# Reshaping a nanobody against a Corynebacterium IrrE-like protein

The target is the IrrE N-terminal-like domain-containing protein from Corynebacterium, or possibly one domain of it: MSTTQENSVLAHELGHAVHGDLGHGDTRQEARADRFAARLLISEDEYRLAEILHGPHPGAIAHELGVTNHLVTVWQNTHRPATTHPHP

The starting nanobody, numbered sequentially along its chain: QVQLVESGGGLVQAGGSLRLSCAASGFTFDPLLMGWYRQAPGKQRELVAAIANNGRTDYADFVEGRFTISRGNAKNTVYLQMNSLSVEDTAVYYCATYTSSSSGSIYDYWGQGTQVTVSS

In silico complex, binder last:
């Protein structure tokens, strides 16, 4: 397992521990742990710079930030831009 | 042996401020994350704020910008600055730390708690 994968898994498991999650398979607990890991590992400033460099492509951003593609996707889904209705 | 010592609790009037401190010692490896939890009578213990070893923070929604977690200059020391306190903030506040084994298991350590009482 790569260092990137290890850090992302650890951050996710920290999310479970921090919130006292006792079971597995609960979709809400997994989503909360994912959001926790994304907030922990991805800063808004670093994300914005990575998005400027690579566009909103999760794989390229993940490589730039040293996190998993999944966590970038989680971050994107919880941190929508102020512009929500692009017209042109 | 791991020890966590909280301080700074007490009685404060609504709208007031308190600063909680936690000093942790006895670790072979630095904690990955330190945090503050609280437990009010009849309620479950809940996360208030956490700070990771990389400086990133996370706050519970009920904090609403009123509390700030920060690291101290001393190793494994954290603070919780609590402003604009209300009666709903009355609880025992616990410092907690989280460490990892090489296999990815998470271990937690807890302090004894410090009482915060907010009077109206």
């Amino acid at each position: 397992m790569s260092t990137t994968q290890e850090n992302s898994v650890l951050a996710h498991e920290l999310g479970h521990a921090v919130h006292g999650d006792l079971g597995h398979g609960d979709t809400r607990q997994e989503a909360r742990a994912d959001r926790f890991a994304a907030r922990l590992l991805i800063s808004e400033d670093e994300y914005r710079l990575a998005e400027i460099l690579h566009g909103p492509h999760p794989g390229a951003i993940a490589h730039e930030l040293g996190v998993t593609n999944h966590l970038v996707t989680v971050w994107q889904n919880t941190h929508r831009p102020a512009t929500t209705h692009p017209h042109p | 042996q791991v020890q966590l010592v909280e301080s700074g609790g007490g009685l404060v009037q609504a709208g007031g401020s308190l600063r909680l401190s936690c000093a942790a010692s006895g670790f072979t490896f630095d904690p990955l994350l330190m945090g503050w939890y609280r437990q009010a009578p009849g309620k479950q213990r809940e996360l208030v704020a956490a700070i990771a070893n990389n400086g990133r923070t996370d706050y519970a929604d009920f904090v609403e910008g009123r509390f700030t977690i920060s690291r101290g200059n001393a190793k494994n020391t954290v603070y919780l600055q609590m402003n604009s306190l209300s009666v709903e903030d009355t609880a025992v506040y616990y410092c907690a730390t989280y460490t990892s084994s090489s296999s990815g298991s998470i271990y937690d350590y807890w302090g004894q708690g410090t009482q915060v009482t907010v009077s109206s």

Every structure and outcome here is a computed prediction, and none is a laboratory measurement.

## Round 1: p.Arg56Asn + p.Asp58Glu

In the binder's CDR2 loop, Arg56 rests against target Leu40 and Ser43, and Asp58 forms a salt bridge with target Arg39. What happens if the first becomes a neutral amide and the second a longer acid?

The pair is predicted to be tolerated, scoring about level with the starting design, which remains the baseline. Asn56 hydrogen-bonds to the backbone of target Arg39, while Glu58 keeps the salt bridge and reaches target Phe36. Binder Tyr37 stops packing against target Val18, so gains and losses may cancel.

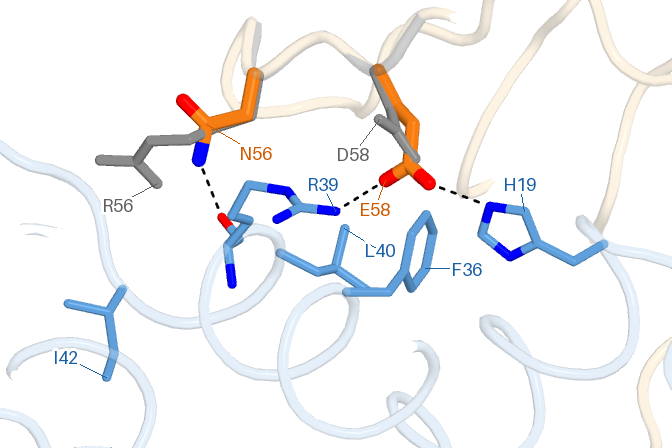
Replacements p.Arg56Asn + p.Asp58Glu, with the old binder laid onto the new pose, old side chains gray, new ones orange, and target His19, Phe36, Arg39, Leu40 and Ile42 blue. In every panel, a dashed line is a polar contact in that particular model; some don't hold up in repeat predictions, and the text doesn't count them.

## Round 2: p.Leu32Trp + p.Asp58Ile

Binder Leu32, in CDR1, leans on target Leu10. How does the design fare with tryptophan there, and isoleucine replacing the acid that pairs with target Arg39?

It scores far below the baseline, with no reliable pose. Isoleucine cannot form a salt bridge and tryptophan may be too bulky, so either could be responsible.

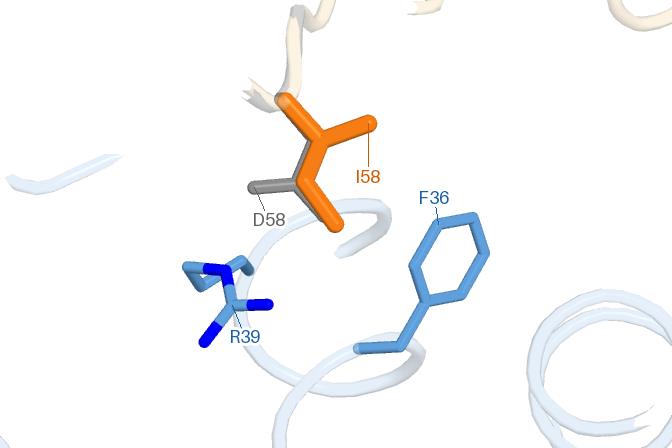
Replacement p.Asp58Ile, laid onto the earlier pose, beside target Phe36 and Arg39.

## Round 3: p.Asn54Asp + p.Ile106Val

Binder Asn54, in CDR2, only grazes target Leu40, while Ile106, in CDR3, lies along the target's helical Leu10, Glu13, Leu14 and Ala17. Do an added charge and a slightly shorter side chain matter?

They are predicted to diminish binding sharply, and the binder's placement becomes uncertain. Valine may cover the helix less well, or the new acid may be costly to shield from water.

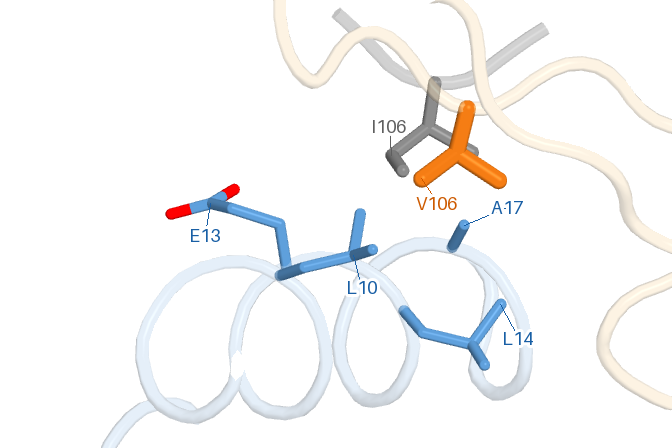
Replacement p.Ile106Val with target Leu10, Glu13, Leu14 and Ala17.

## Round 4: p.Ser100Tyr + p.Ile106Leu

Ser100, also in the binder's CDR3, touches target Leu10. What if it grows into tyrosine while the helix-facing Ile106 becomes its isomer, leucine?

The variant comes out behind in the prediction and has no dependable pose. Leucine is just as hydrophobic, so its different branching or crowding by tyrosine are plausible causes.

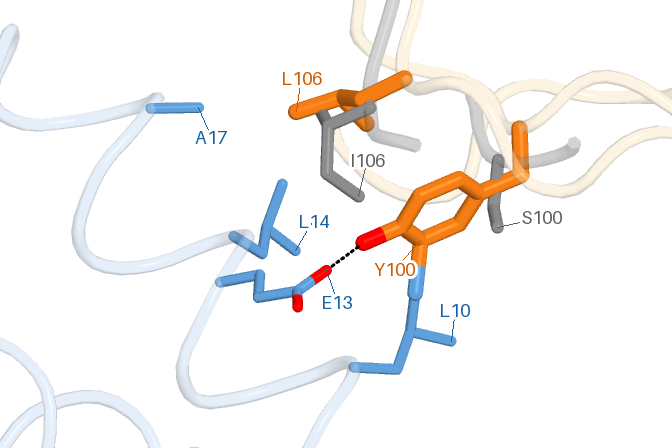
Replacements p.Ser100Tyr + p.Ile106Leu with target Leu10, Glu13, Leu14 and Ala17.

## Round 5: p.Ala52Ser + p.Ile106Ala

Binder Ala52, in CDR2, sits against target Leu40. What follows from giving it a hydroxyl and trimming Ile106, on the target helix, to alanine?

The calculation strongly disfavors the pair and cannot place it with confidence. Both replacements probably weaken hydrophobic contact, serine by adding polarity and alanine by removing surface.

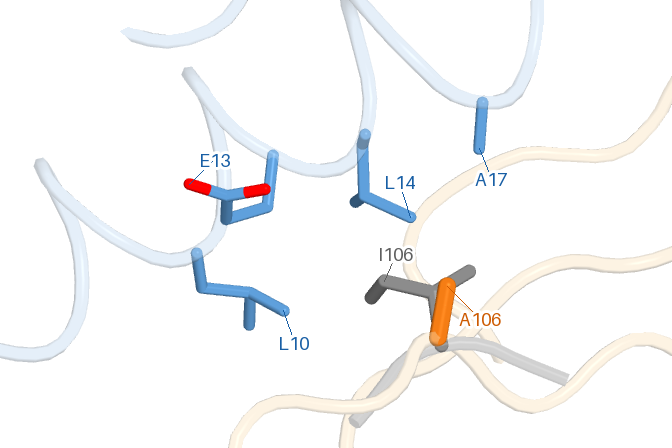
Replacement p.Ile106Ala facing target Leu10, Glu13, Leu14 and Ala17.

## Round 6: p.Asp58Asn + p.Ser100Leu

Suppose binder Asp58 loses its charge opposite target Arg39, while Ser100 turns hydrophobic beside target Leu10. How does that trade balance?

It scores below the baseline. No trustworthy pose shows why, but leucine may offer too little to repay the missing salt bridge.

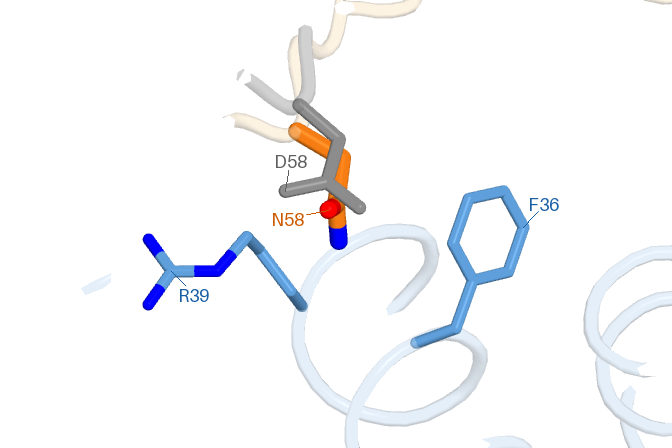
Replacement p.Asp58Asn near target Phe36 and Arg39.

## Round 7: p.Leu32Phe + p.Ala52Ser

Binder Leu32 and Ala52 meet target Leu10 and Leu40, respectively. How do those leucines receive an aromatic ring and a hydroxyl?

The pair is predicted to be severely damaging, and its pose is unresolved. Serine at 52 again accompanies a large loss, as does a ring at 32, though neither is tested alone.

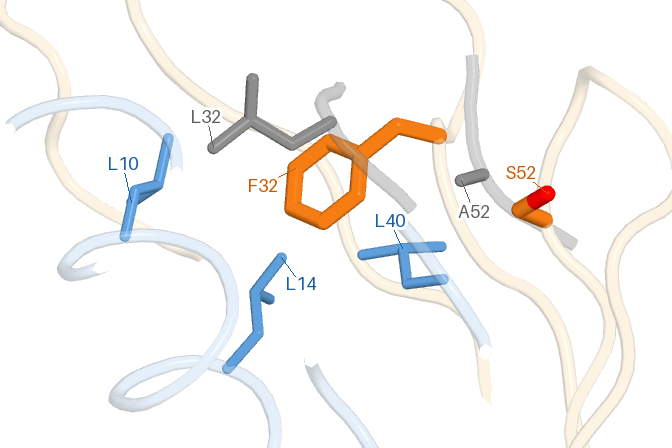
Replacements p.Leu32Phe + p.Ala52Ser among target Leu10, Leu14 and Leu40.

## Round 8: p.Leu33Phe + p.Gly104Tyr

Binder Leu33, in CDR1, nestles against target Val18 and Phe36, while Gly104, in CDR3, just brushes target Leu10. What do aromatic rings do at both positions?

They are disfavored by the calculation, which settles on no convincing arrangement. Phenylalanine may overfill the space that leucine occupies, or the stiff tyrosine ring may fit poorly.

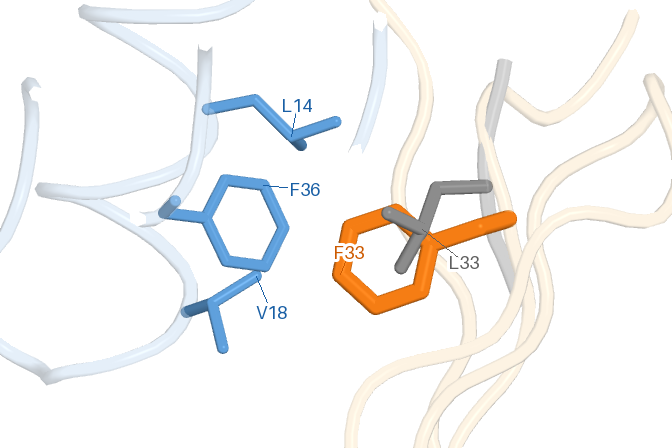
Replacement p.Leu33Phe with target Leu14, Val18 and Phe36.

## Round 9: p.Asp58Tyr + p.Ile106His

Can polar rings stand in for binder Asp58, the partner of target Arg39, and for binder Ile106 on the target helix?

This design falls far behind in the prediction, without a credible pose. Losing both the acid and an aliphatic contact is a likely explanation.

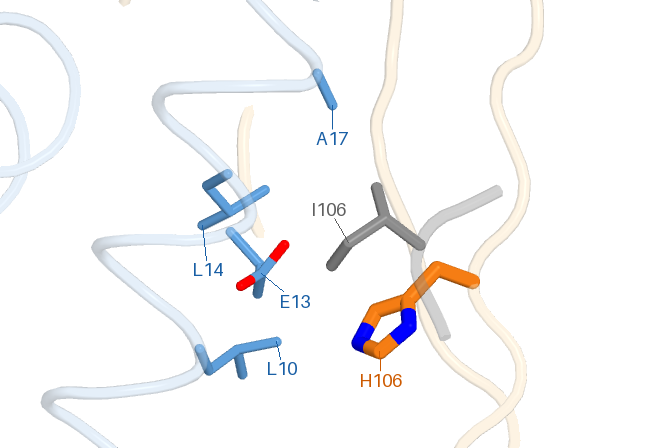
Replacement p.Ile106His, laid onto the earlier pose, with target Leu10, Glu13, Leu14 and Ala17.

## Round 10: p.Arg56Leu + p.Asp58Gly

Binder Arg56 contacts target Leu40 and Ser43, and Asp58 pairs with target Arg39. What if leucine and glycine remove both charges?

The variant scores far below the baseline, which is still the starting design. Its contacts are uncertain, but glycine forfeits the salt bridge and may also loosen CDR2.

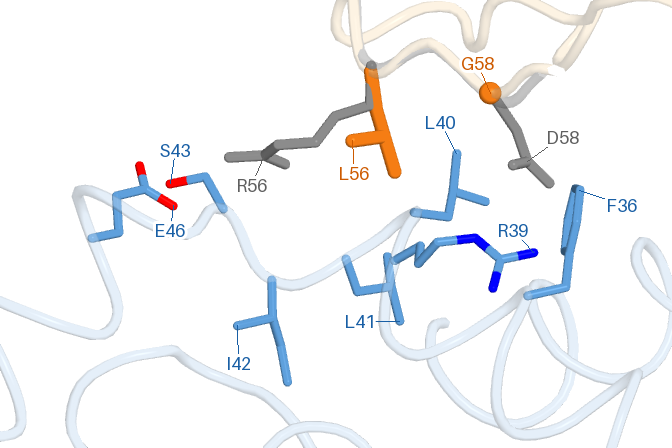
Replacements p.Arg56Leu + p.Asp58Gly, laid onto the earlier pose, near target Phe36, Arg39, Leu40 and Ser43.

## Round 11: p.Asp58Glu + p.Gly104Arg

Now the binder's acid opposite target Arg39 lengthens, and Gly104, scarcely touching target Leu10, becomes arginine. Which way does the design move?

The pair is predicted to boost binding and becomes the baseline. Glu58 keeps the salt bridge and adds packing against target Phe36, while Arg104 only skims target Glu6 and Leu10. Glutamate's reach may help, but it also appears in the level result of round 1, so the credit cannot be assigned.

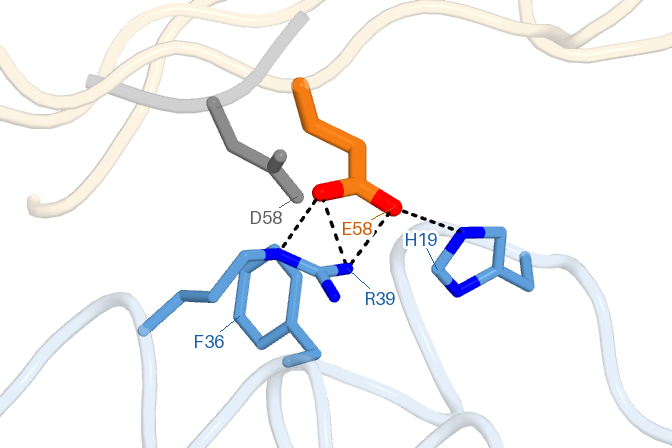
Replacement p.Asp58Glu with target His19, Phe36 and Arg39.

## Round 12: p.Asn54Asp + p.Ile106Trp

In this baseline, binder Asn54 hydrogen-bonds to the backbone of target Leu40, and Ile106 covers target Leu10, Glu13 and Leu14. How do aspartate and tryptophan compare?

They are heavily disfavored by the calculation, leaving the pose in doubt. Aspartate's side chain cannot donate a hydrogen bond to a backbone carbonyl, and tryptophan may be the wrong shape for the helix.

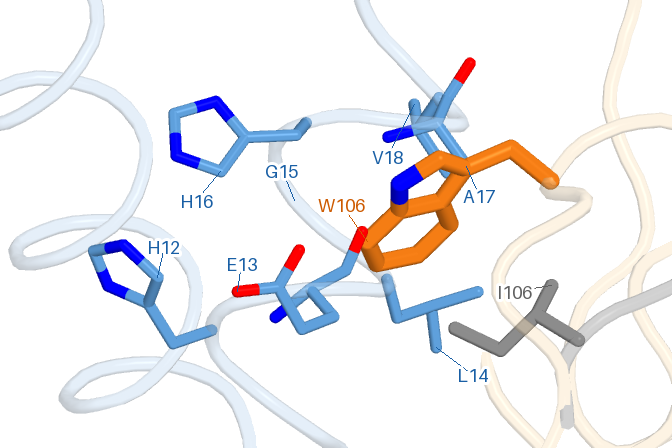
Replacement p.Ile106Trp, laid onto the earlier pose, beside target Glu13, Leu14, Ala17 and Val18.

## Round 13: p.Leu32Lys + p.Ile106Glu

Binder Leu32 now joins Ile106 in touching target Leu14. What happens when both carry a charge?

Predicted binding diminishes greatly, and no reliable placement emerges. Burying charges against leucines is probably costly, and Glu106 could also repel target Glu13.

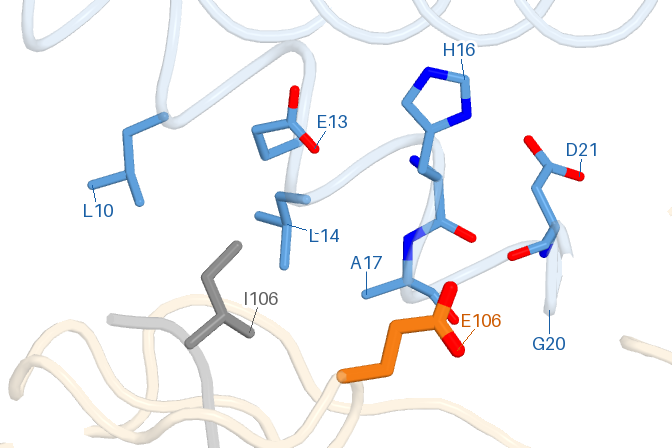
Replacement p.Ile106Glu, laid onto the earlier pose, with target Leu10, Glu13, Leu14 and Ala17.

## Round 14: p.Ala52Met + p.Arg56Asn

Binder Ala52 now hardly reaches target Leu40. Binder Arg56 hydrogen-bonds to the target backbone at Arg39 and Leu40 and rests on Leu40 and Ser43. What comes of lengthening the first to methionine and shortening the second to asparagine?

The design scores far above the baseline and takes its place, carrying Glu58 and Arg104 forward. Met52 lies against target Phe36, Arg39 and Leu40. Asn56 packs against target Arg39 and hydrogen-bonds to its backbone and that of Ile42. Binder Asn54 gains a hydrogen bond to the Arg39 backbone, while Glu58 leaves target Phe36.

Flexible methionine plausibly fills space that alanine leaves open, with the amides holding the neighboring backbone. Neither replacement is tested alone, so the gain belongs to the pair.

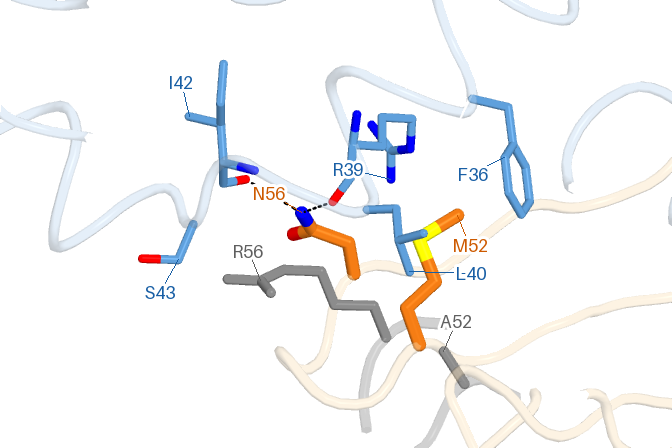
Replacements p.Ala52Met + p.Arg56Asn with target Phe36, Arg39, Leu40, Ile42 and Ser43.

## Round 15: p.Met52Ile + p.Glu58Trp

With binder Met52 on target Phe36, Arg39 and Leu40, binder Glu58 now hydrogen-bonds to target His19. What do isoleucine and tryptophan make of these sites?

They come out far behind in the prediction, and the binder sits differently. Ile52 meets target Leu10, and Trp58 meets target Val18 and Phe36. The shift suggests that hydrophobic character alone cannot preserve the earlier fit.

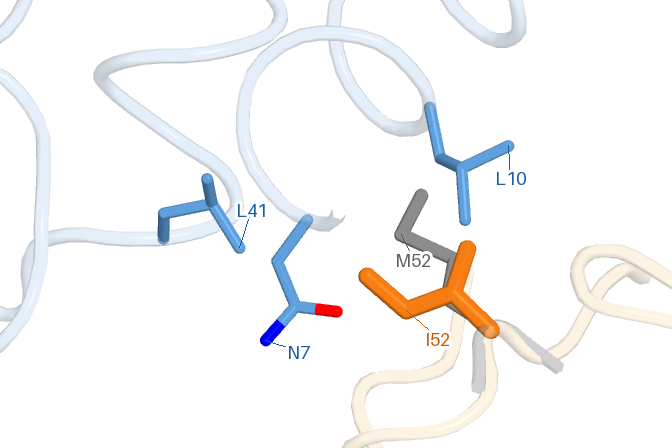
Replacement p.Met52Ile, with the old binder laid onto the new pose, near target Asn7, Leu10 and Leu41.

## Round 16: p.Leu32Val + p.Glu58Gln

Binder Leu32 touches target Leu14, and Glu58 bonds to target His19. Does the interface notice a smaller hydrophobe and an uncharged amide?

The pair is predicted to be damaging. Val32 only grazes target Leu14 and Leu40, although Gln58 keeps the hydrogen bond and binder Arg104 gains contact with target Leu10. Looser packing or the lost charge could explain the decline.

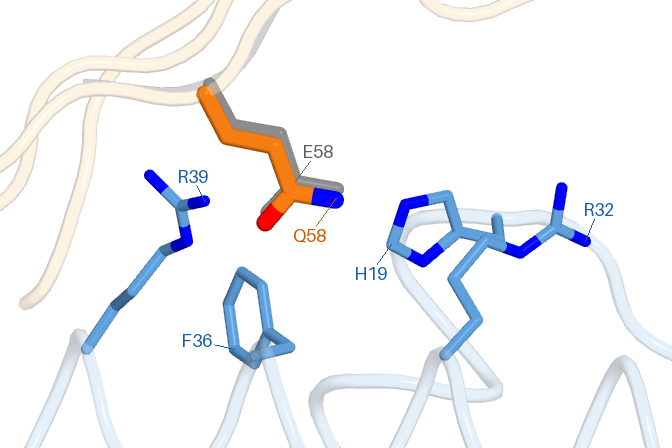
Replacement p.Glu58Gln with target His19, Arg32, Phe36 and Arg39.

## Round 17: p.Glu58Asn + p.Arg104Gly

The baseline's Arg104 packs against target Glu6, forms a salt bridge with it and hydrogen-bonds to target Asn7. What if it reverts to glycine while Glu58, the partner of target His19, becomes asparagine?

The variant scores far below the baseline. Asn58 scarcely reaches target His19, Phe36 and Arg39, Gly104 merely brushes target Leu10, and binder Leu33 loses its packing with target Val18. Both new residues appear too short to keep the polar contacts.

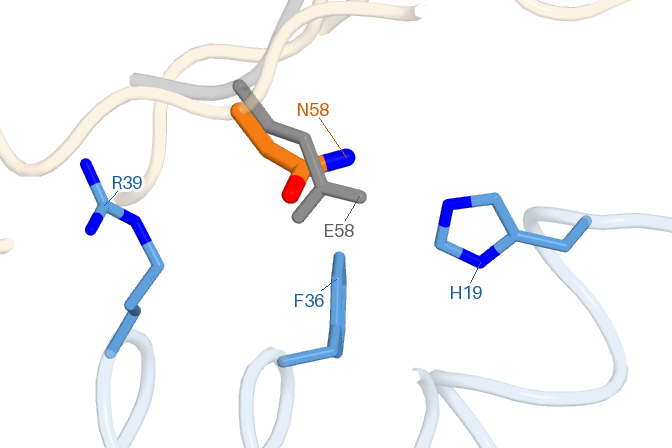
Replacement p.Glu58Asn near target His19, Phe36 and Arg39.

## Round 18: p.Asn56Glu + p.Arg104Lys

Binder Asn56 holds the target backbone at Arg39 and Ile42, and Arg104 engages target Glu6 and Asn7. How do an acid and a different base perform?

They come out behind in the prediction. Glu56 still packs against target Arg39 and gains a salt bridge to it, but gives up the backbone bonds. Lys104 keeps the bond to target Asn7 and touches Leu10, but loses Glu6. The new contacts apparently do not repay those surrendered.

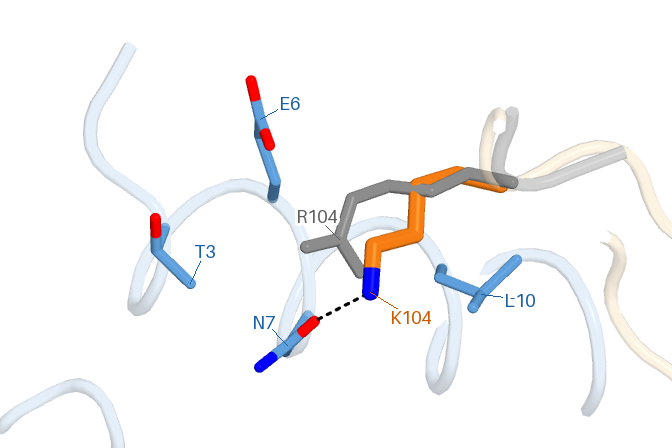
Replacement p.Arg104Lys with target Thr3, Glu6, Asn7 and Leu10.

## The resulting design: p.Ala52Met + p.Arg56Asn + p.Asp58Glu + p.Gly104Arg

The best design overall is the baseline from round 14: QVQLVESGGGLVQAGGSLRLSCAASGFTFDPLLMGWYRQAPGKQRELVAAIMNNGNTEYADFVEGRFTISRGNAKNTVYLQMNSLSVEDTAVYYCATYTSSSSRSIYDYWGQGTQVTVSS

It scores far above the starting nanobody, and its interface is predicted with moderate confidence.

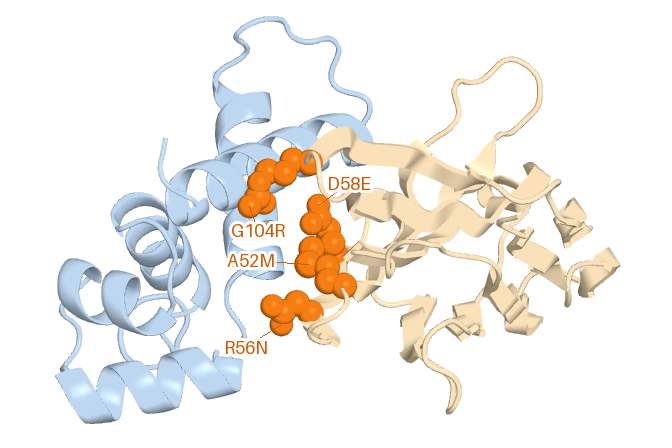
The whole final complex, target pale blue and binder pale orange, with the side chains that differ from the start as orange spheres.

## What does this target want from a binder?

The predictions favor a closely fitted hydrophobic center on the target's helices. Binder Ile106 covers target Leu10, Glu13 and Leu14, while binder Leu32, Leu33, Leu47 and Tyr98 together meet target Leu14, Ala17, Val18 and Phe36. A long, flexible methionine at binder position 52 extends this surface across target Phe36, Arg39 and Leu40.

Around that center, they favor polar groups with suitable reach. The binder's neutral Asn54 and Asn56 bond to the target backbone at Arg39, Leu40 and Ile42, where helix gives way to loop. Binder Tyr37 bonds to the backbone of target Val18, and the backbone of binder Thr57 to target Arg39. Glutamate suits binder position 58, near target His19 and Arg39, and arginine suits position 104, opposite target Glu6 and Asn7.

The calculation disfavors every tested design that replaces binder Leu32 or Ile106 or removes the acid at 58. It also disfavors binders carrying Phe33, Ser52, Ile52, Asp54, Leu56, Glu56 or a larger residue at 100, and those giving up Arg104. Because the replacements come in pairs, these patterns are reasons for caution and do not convict any single side chain.